An arginine in a surface loop stands out at this site, a long charged side chain next to a helical patch of methionine, tryptophan and isoleucine. The target is a polymerase nucleotidyl transferase domain-containing protein, and the binder is an antibody Fv. All structures and binding outcomes here come from computation, not measurement.

Target: MHKLKEISQRKNERKAKLQASSESILIQLKSMGALKIVLFGSLAIGEVDVNSDLDLLVIMPSSRTGKEWMDIIYEKVERKIASDIIVYSLQEFQQKLPSSSFLQNIMQGKVLYEKTA

Starting Fv: VH: QVQLQQWGAGLLKPSETLSLTCAVYGVSLSGNFYYWIRQPPGKGLEWIGEINSRGSTYYNPSLKSRVTISVDTSKNQFSLKLSSVTAADTAVYYCARTDLERGLYALYALLIWGQGTMVTVSS VL: DIQMTQSPSSLSASVGDRVTITCRASQSIFDFLNWYQQKPGKAPKLLIYAASNLESGVPSRFSGSGSGTDFTLTISSLQPEDFATYYCQQYLTPPWTFGQGTKLEIK

Computed backbone of the complex, before any changes:
Amino acid sequence: MHKLKEISQRKNERKAKLQASSESILIQLKSMGALKIVLFGSLAIGEVDVNSDLDLLVIMPSSRTGKEWMDIIYEKVERKIASDIIVYSLQEFQQKLPSSSFLQNIMQGKVLYEKTA
Amino acid sequence: QVQLQQWGAGLLKPSETLSLTCAVYGVSLSGNFYYWIRQPPGKGLEWIGEINSRGSTYYNPSLKSRVTISVDTSKNQFSLKLSSVTAADTAVYYCARTDLERGLYALYALLIWGQGTMVTVSS
Amino acid sequence: DIQMTQSPSSLSASVGDRVTITCRASQSIFDFLNWYQQKPGKAPKLLIYAASNLESGVPSRFSGSGSGTDFTLTISSLQPEDFATYYCQQYLTPPWTFGQGTKLEIK
Repeated sequence: MHKLKEISQRKNERKAKLQASSESILIQLKSMGALKIVLFGSLAIGEVDVNSDLDLLVIMPSSRTGKEWMDIIYEKVERKIASDIIVYSLQEFQQKLPSSSFLQNIMQGKVLYEKTA
Repeated sequence: QVQLQQWGAGLLKPSETLSLTCAVYGVSLSGNFYYWIRQPPGKGLEWIGEINSRGSTYYNPSLKSRVTISVDTSKNQFSLKLSSVTAADTAVYYCARTDLERGLYALYALLIWGQGTMVTVSS
Repeated sequence: DIQMTQSPSSLSASVGDRVTITCRASQSIFDFLNWYQQKPGKAPKLLIYAASNLESGVPSRFSGSGSGTDFTLTISSLQPEDFATYYCQQYLTPPWTFGQGTKLEIK
């Protein structure tokens, strides 16, 4: 009884940290010109444990490649919790999405942001 | 205070190579992006290309076959070479830099510019 | 390449007037648009970024609006120091391209 209550409390604390970090990262990515941000993994499906990480797919403008954007994001974006950020340029994403079951599965996640035209 | 100062030969003959240098004062090259932009007399601005402190470049496709942008971190400088010039290359050439210390929005903003160099290609 | 078309090419106005300059992109650029001011013999100066955000130190009489393909720069009460050429610039897809400019002359 006592240990179940402690486990549930730690899970709730982890979930709150993931949500707060997600919001902070979202603000920074929007300021960099992110076109679309998708949450996937355990937080997206509500199955958070004490070791869960933040999993994001980020679609950036084609002004740079996804690799170049990933390097900038990992260098410049402040992250307070373990985060797995997958980055594509719009052109790369459009080119790969039709033939990638990996990307198709990620796109079943929660869209946190999509820039409107 | 961050400043850019540029120099190079201002008068060229057709087929020569334009060569300009931009020195960065007040900060190291790391952490920002560096650009060359040109403006023909009485006309608008044309983006030439970009370089970072690691030497990674991206060029305007219209000029790519003739353009080389280089960085020398030991001198805190970056440079432009444009080969096989013609009268159409007559312009004021600017070096410019982002100022990411102001925030991530500045990835797309050319906030710090050199003074400009008028380059004339004789007929 | 994304073409940027400004209108008008030149404009004469009096101190105190409200001035509007437009910029049209050949395809949607969302809000990836900067406005620059350039005075004779000087490098351009950033006024507006991301279509509507005022750069630090720029007077509040300047404002920007629009998204997609149609954008405007507005000067609410023209001042003598606003005599300049104004450029829009897209940054969605390289090459980054500029409008041809709008020359603003004070009567």

Numbering runs sequentially along each chain, without an antibody scheme. The heavy chain starts out facing that arginine, target Arg64, and the patch of Met32, Trp69 and Ile72. The light chain covers target Leu35, Pro61 and Lys115. Each candidate is built on, and compared with, the best design so far, which I call the reference.

The first candidate is light-chain p.Asp31Ala, in CDR-L1, where the aspartate forms a salt bridge with target Lys115. It likely ranks far below the reference as a binder. No reliable pose emerges, perhaps because alanine is too short to engage the lysine in any way.

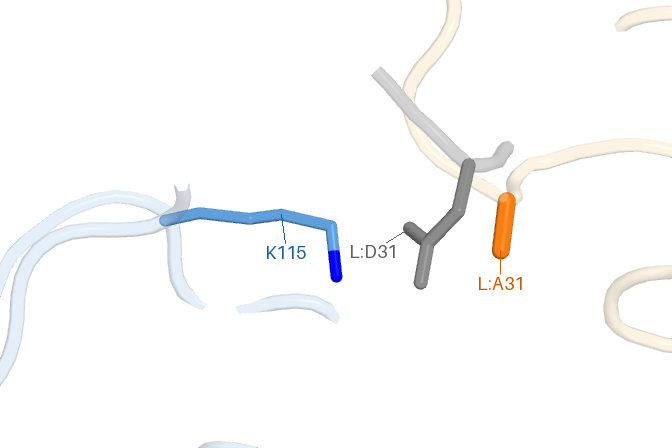
Light-chain p.Asp31Ala beside target Lys115, with the old side chain gray, the new one orange and target residues blue. Here and below, any dashes link polar atoms that lie close in one sampled model; the text counts only contacts that most of the models share.

Heavy-chain p.Leu100Gly changes a CDR-H3 leucine that only grazes target Lys76. Predicted affinity decreases, and the model cannot place the antibody with confidence. So light a contact hardly explains that, but glycine may loosen the loop.

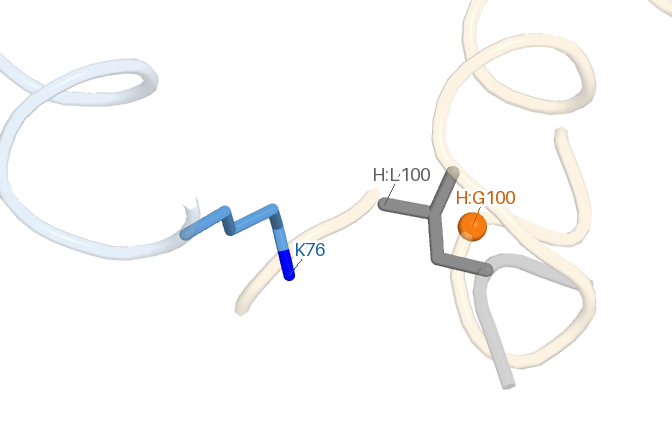
Heavy-chain p.Leu100Gly near target Lys76.

Light-chain p.Leu92Met sits in CDR-L3, where the leucine brushes target Pro61, Ser62 and Ser63. Modelled binding is better, and this becomes the reference. Methionine makes only faint contact with Pro61 and Ser63, so the contacts leave the gain unexplained, though an unbranched chain may fit more easily.

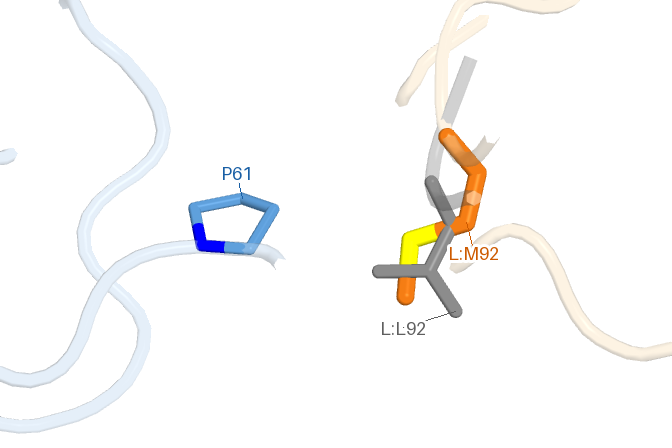
Light-chain p.Leu92Met near target Pro61.

Light-chain p.Phe30Val replaces a CDR-L1 ring lying against target Leu35, Lys115, Thr116 and Ala117. The prediction flags a large possible loss of affinity. There is no dependable pose, and I suspect valine is too small to span that surface.

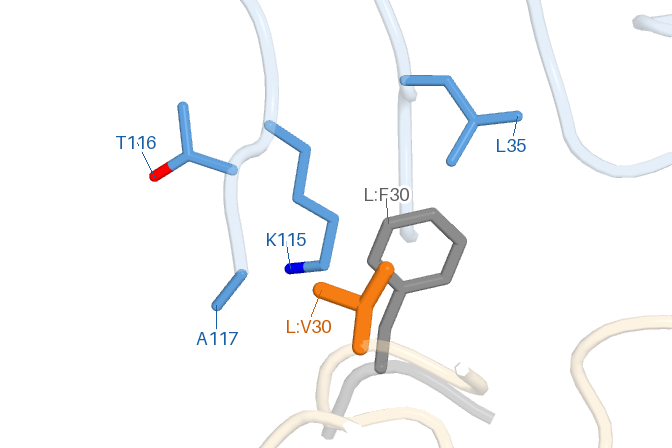
Light-chain p.Phe30Val with target Leu35, Lys115, Thr116 and Ala117.

With light-chain p.Phe30Tyr, which changes the same ring on the same surface, the binder likely ranks alongside the reference, so the reference stays. Tyrosine keeps the same contacts, suggesting that the ring does the work and the hydroxyl is tolerated.

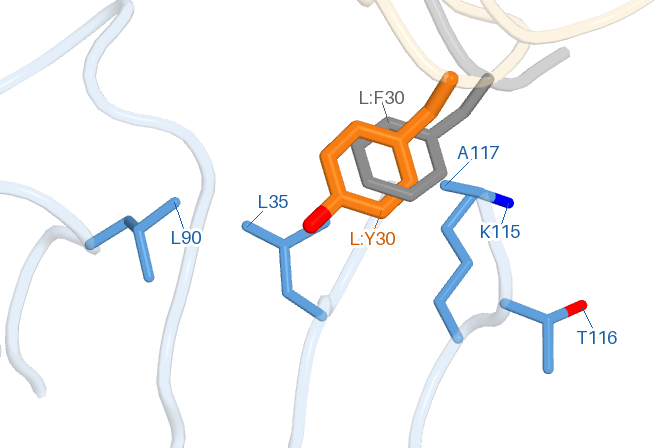
Light-chain p.Phe30Tyr with target Leu35, Leu90, Lys115, Thr116 and Ala117.

Light-chain p.Phe32Asp concerns another CDR-L1 ring, which rests on target Gly33, Leu35, Pro61 and Lys115. Computed affinity drops sharply, with no trustworthy pose. Even with a lysine nearby, this spot is largely nonpolar, and a carboxylate would probably shed water there while filling little of the space.

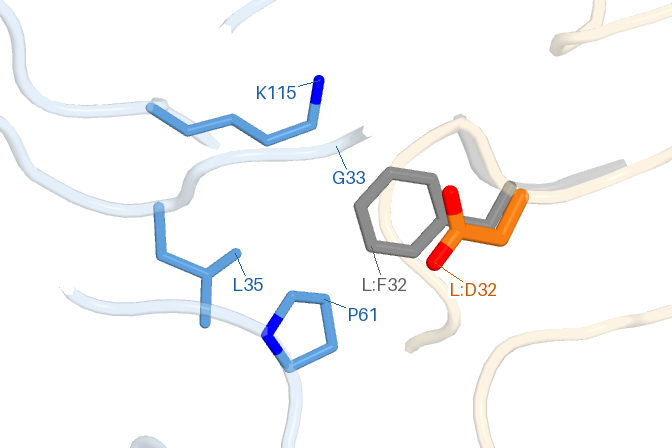
Light-chain p.Phe32Asp laid onto the earlier design's pose, with target Gly33, Leu35, Pro61 and Lys115.

Heavy-chain p.Tyr108Phe takes the hydroxyl off a CDR-H3 tyrosine that, in this reference, leans on target Trp69. Binding is predicted to be worse. Phenylalanine still meets Trp69 and also reaches target Ser63 and Arg64. The contacts offer no clear reason, and touching more residues need not mean a better fit.

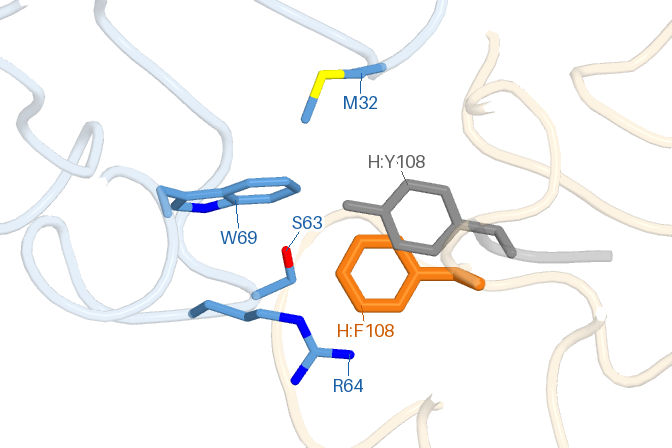
Heavy-chain p.Tyr108Phe among target Met32, Ser63, Arg64 and Trp69.

Light-chain p.Pro94Arg replaces a CDR-L3 proline that sits against target Ser63. The model flags a possible affinity gain, and the change is carried forward. The arginine forms a salt bridge with target Glu68, hydrogen-bonds to the Ser63 backbone and lies along Ser63 and Arg64. Light-chain Met92 also gains a backbone-to-backbone hydrogen bond with Ser63. Together these plausibly outweigh the repulsion from target Arg64.

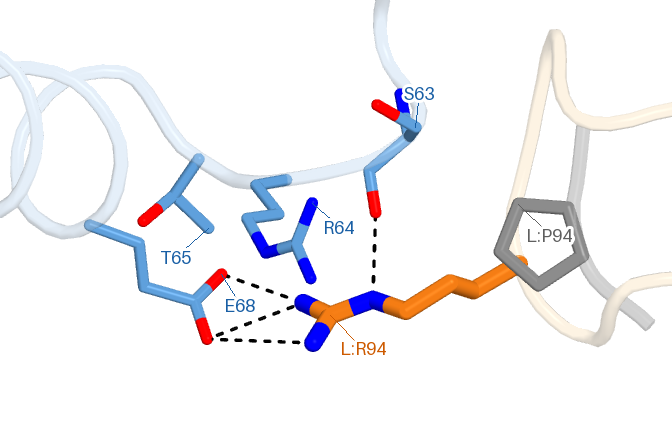
Light-chain p.Pro94Arg with target Ser63, Arg64, Thr65 and Glu68.

Light-chain p.Phe32Val returns to the ring covering target Gly33, Leu35, Pro61 and Lys115. The candidate likely ranks below the reference. Valine retains only Pro61. Nearby, light-chain Asp31 settles against Lys115, Met92 against Leu35, and Tyr91 gains a backbone hydrogen bond to target Ser63, apparently without compensating. The position seems to need bulk as well as hydrophobicity.

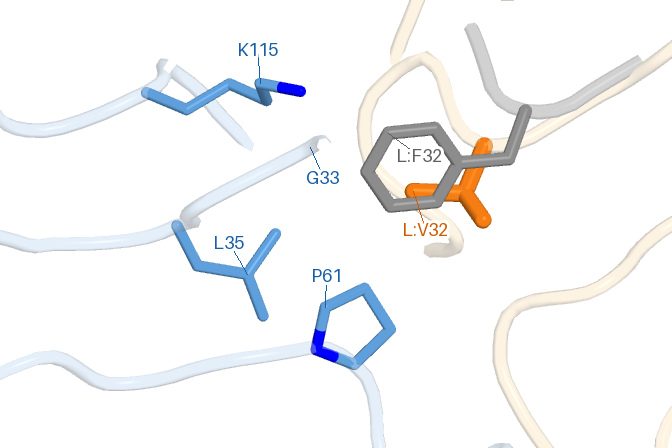
Light-chain p.Phe32Val with target Gly33, Leu35, Pro61 and Lys115.

Heavy-chain p.Glu50Gly removes a CDR-H2 glutamate that pairs with target Arg64 but also lies near the like charge of target Glu68. Expected affinity falls steeply, and no convincing pose is found. Losing the arginine's counter-charge may contribute, as may leaving a gap and a more flexible backbone.

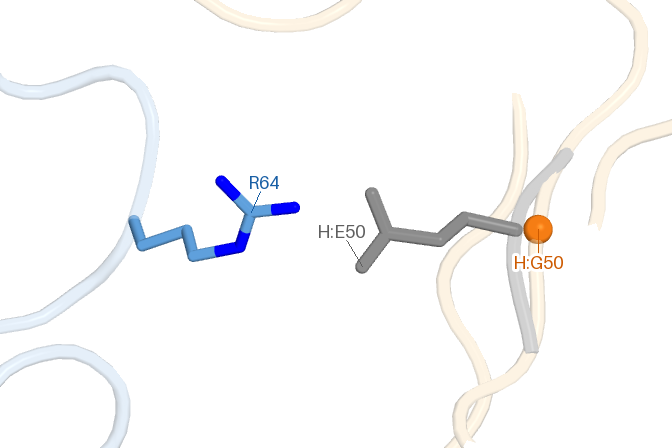
Heavy-chain p.Glu50Gly laid onto the earlier design's pose, beside target Arg64.

The next candidate is p.Tyr108Thr/p.Phe30Tyr, the former heavy-chain and the latter light-chain. Tyr108 now contacts target Met32 and Trp69 and hydrogen-bonds to the Met32 backbone, while Phe30 covers target Leu35, Lys115, Thr116 and Ala117. Under this pair, predicted binding is better, and both join the reference. Thr108 scarcely reaches Met32, and Tyr30 keeps the old ring's contacts, so the contacts do not account for the gain. The light-chain change was neutral on an earlier reference, but the threonine is never tested alone, so neither can take the credit.

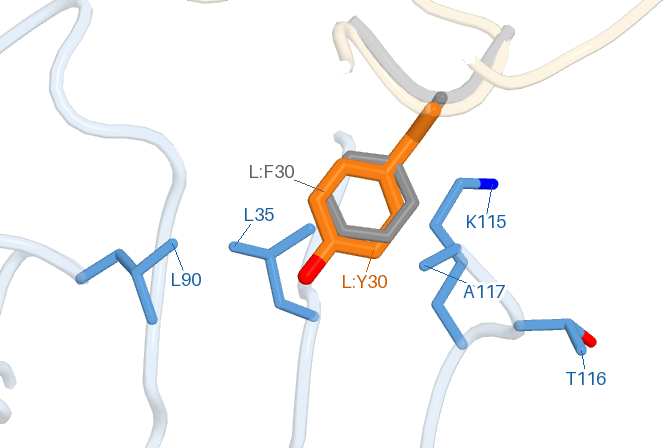
The light-chain p.Phe30Tyr half of the pair, with target Leu35, Leu90, Lys115, Thr116 and Ala117.

Light-chain p.Thr93Tyr changes a CDR-L3 threonine that just skims target Ser62 and Ser63. A possible affinity gain is predicted, and this becomes the reference. Tyrosine lies against Ser62 and reaches target Gln91. Heavy-chain Tyr105 now meets target Ser31, light-chain Met92 meets target Leu90, and light-chain Arg94 forms a backbone-to-backbone hydrogen bond with Ser62. The ring probably fills unused space and helps seat the loop.

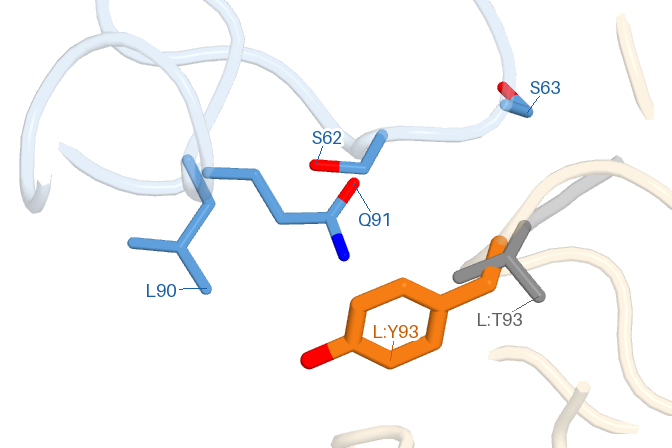
Light-chain p.Thr93Tyr with target Ser62, Ser63, Leu90 and Gln91.

Heavy-chain p.Leu104Ile alters a CDR-H3 leucine nestled against target Gln28, Met32 and Lys76. It likely ranks level with the reference and is not kept. Isoleucine touches the same residues, so either aliphatic shape seems to serve. Elsewhere, heavy-chain Glu50 loses its salt bridge to target Arg64 and heavy-chain Leu100 leaves Lys76, which suggests that Glu50 offers more than that one bridge.

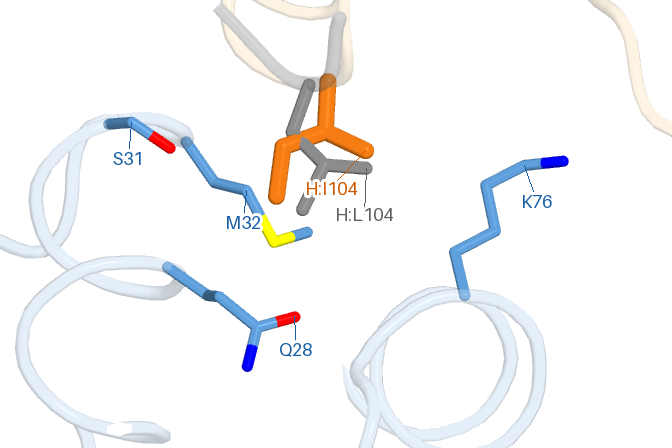
Heavy-chain p.Leu104Ile with target Gln28, Ser31, Met32 and Lys76.

Light-chain p.Asp31Tyr revisits the aspartate paired with target Lys115. Predicted affinity is roughly maintained, and the reference stands. Tyrosine lies against the lysine, while heavy-chain Phe33 and Glu50 lose their contacts with target Arg64 and heavy-chain Leu100 loses target Lys76. Packing may substitute for charge pairing here, which alanine could not offer, although alanine was tried on a different reference.

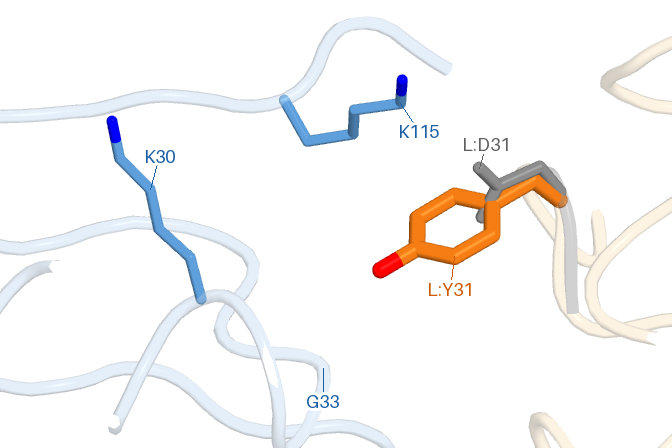
Light-chain p.Asp31Tyr with target Lys30, Gly33 and Lys115.

The best design overall carries heavy-chain p.Tyr108Thr and light-chain p.Phe30Tyr/p.Leu92Met/p.Thr93Tyr/p.Pro94Arg. It is predicted to bind far better than the starting Fv, with a confidently modelled interface.

Final Fv: VH: QVQLQQWGAGLLKPSETLSLTCAVYGVSLSGNFYYWIRQPPGKGLEWIGEINSRGSTYYNPSLKSRVTISVDTSKNQFSLKLSSVTAADTAVYYCARTDLERGLYALTALLIWGQGTMVTVSS VL: DIQMTQSPSSLSASVGDRVTITCRASQSIYDFLNWYQQKPGKAPKLLIYAASNLESGVPSRFSGSGSGTDFTLTISSLQPEDFATYYCQQYMYRPWTFGQGTKLEIK

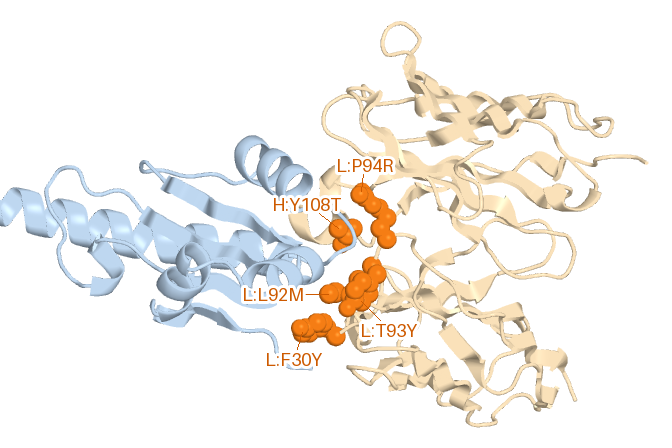
The whole final complex, with the target pale blue, the binder pale orange and side chains that differ from the start as orange spheres.

For this target, the predictions favor aromatic rings at light-chain 30 and 32, over target Leu35 and Lys115, and an aspartate or tyrosine at light-chain 31 to engage that lysine. Along the target's Pro61 to Ser63 loop, they favor light-chain Met92, Tyr93 and Arg94, which combine backbone hydrogen bonds with reach to target Leu90, Gln91 and Glu68.

On the heavy-chain side, they favor keeping Glu50 opposite target Arg64, leucine at 100, and leucine or isoleucine at 104 against target Met32. Heavy-chain Phe33, Tyr35 and Leu107 also contact Arg64 or the hydrophobic patch but are untested, and Thr108 is supported only as part of a pair. The predictions argue against valine in place of either CDR-L1 ring, aspartate at light-chain 32, alanine at light-chain 31, glycine at heavy-chain 50 or 100, and phenylalanine at heavy-chain 108.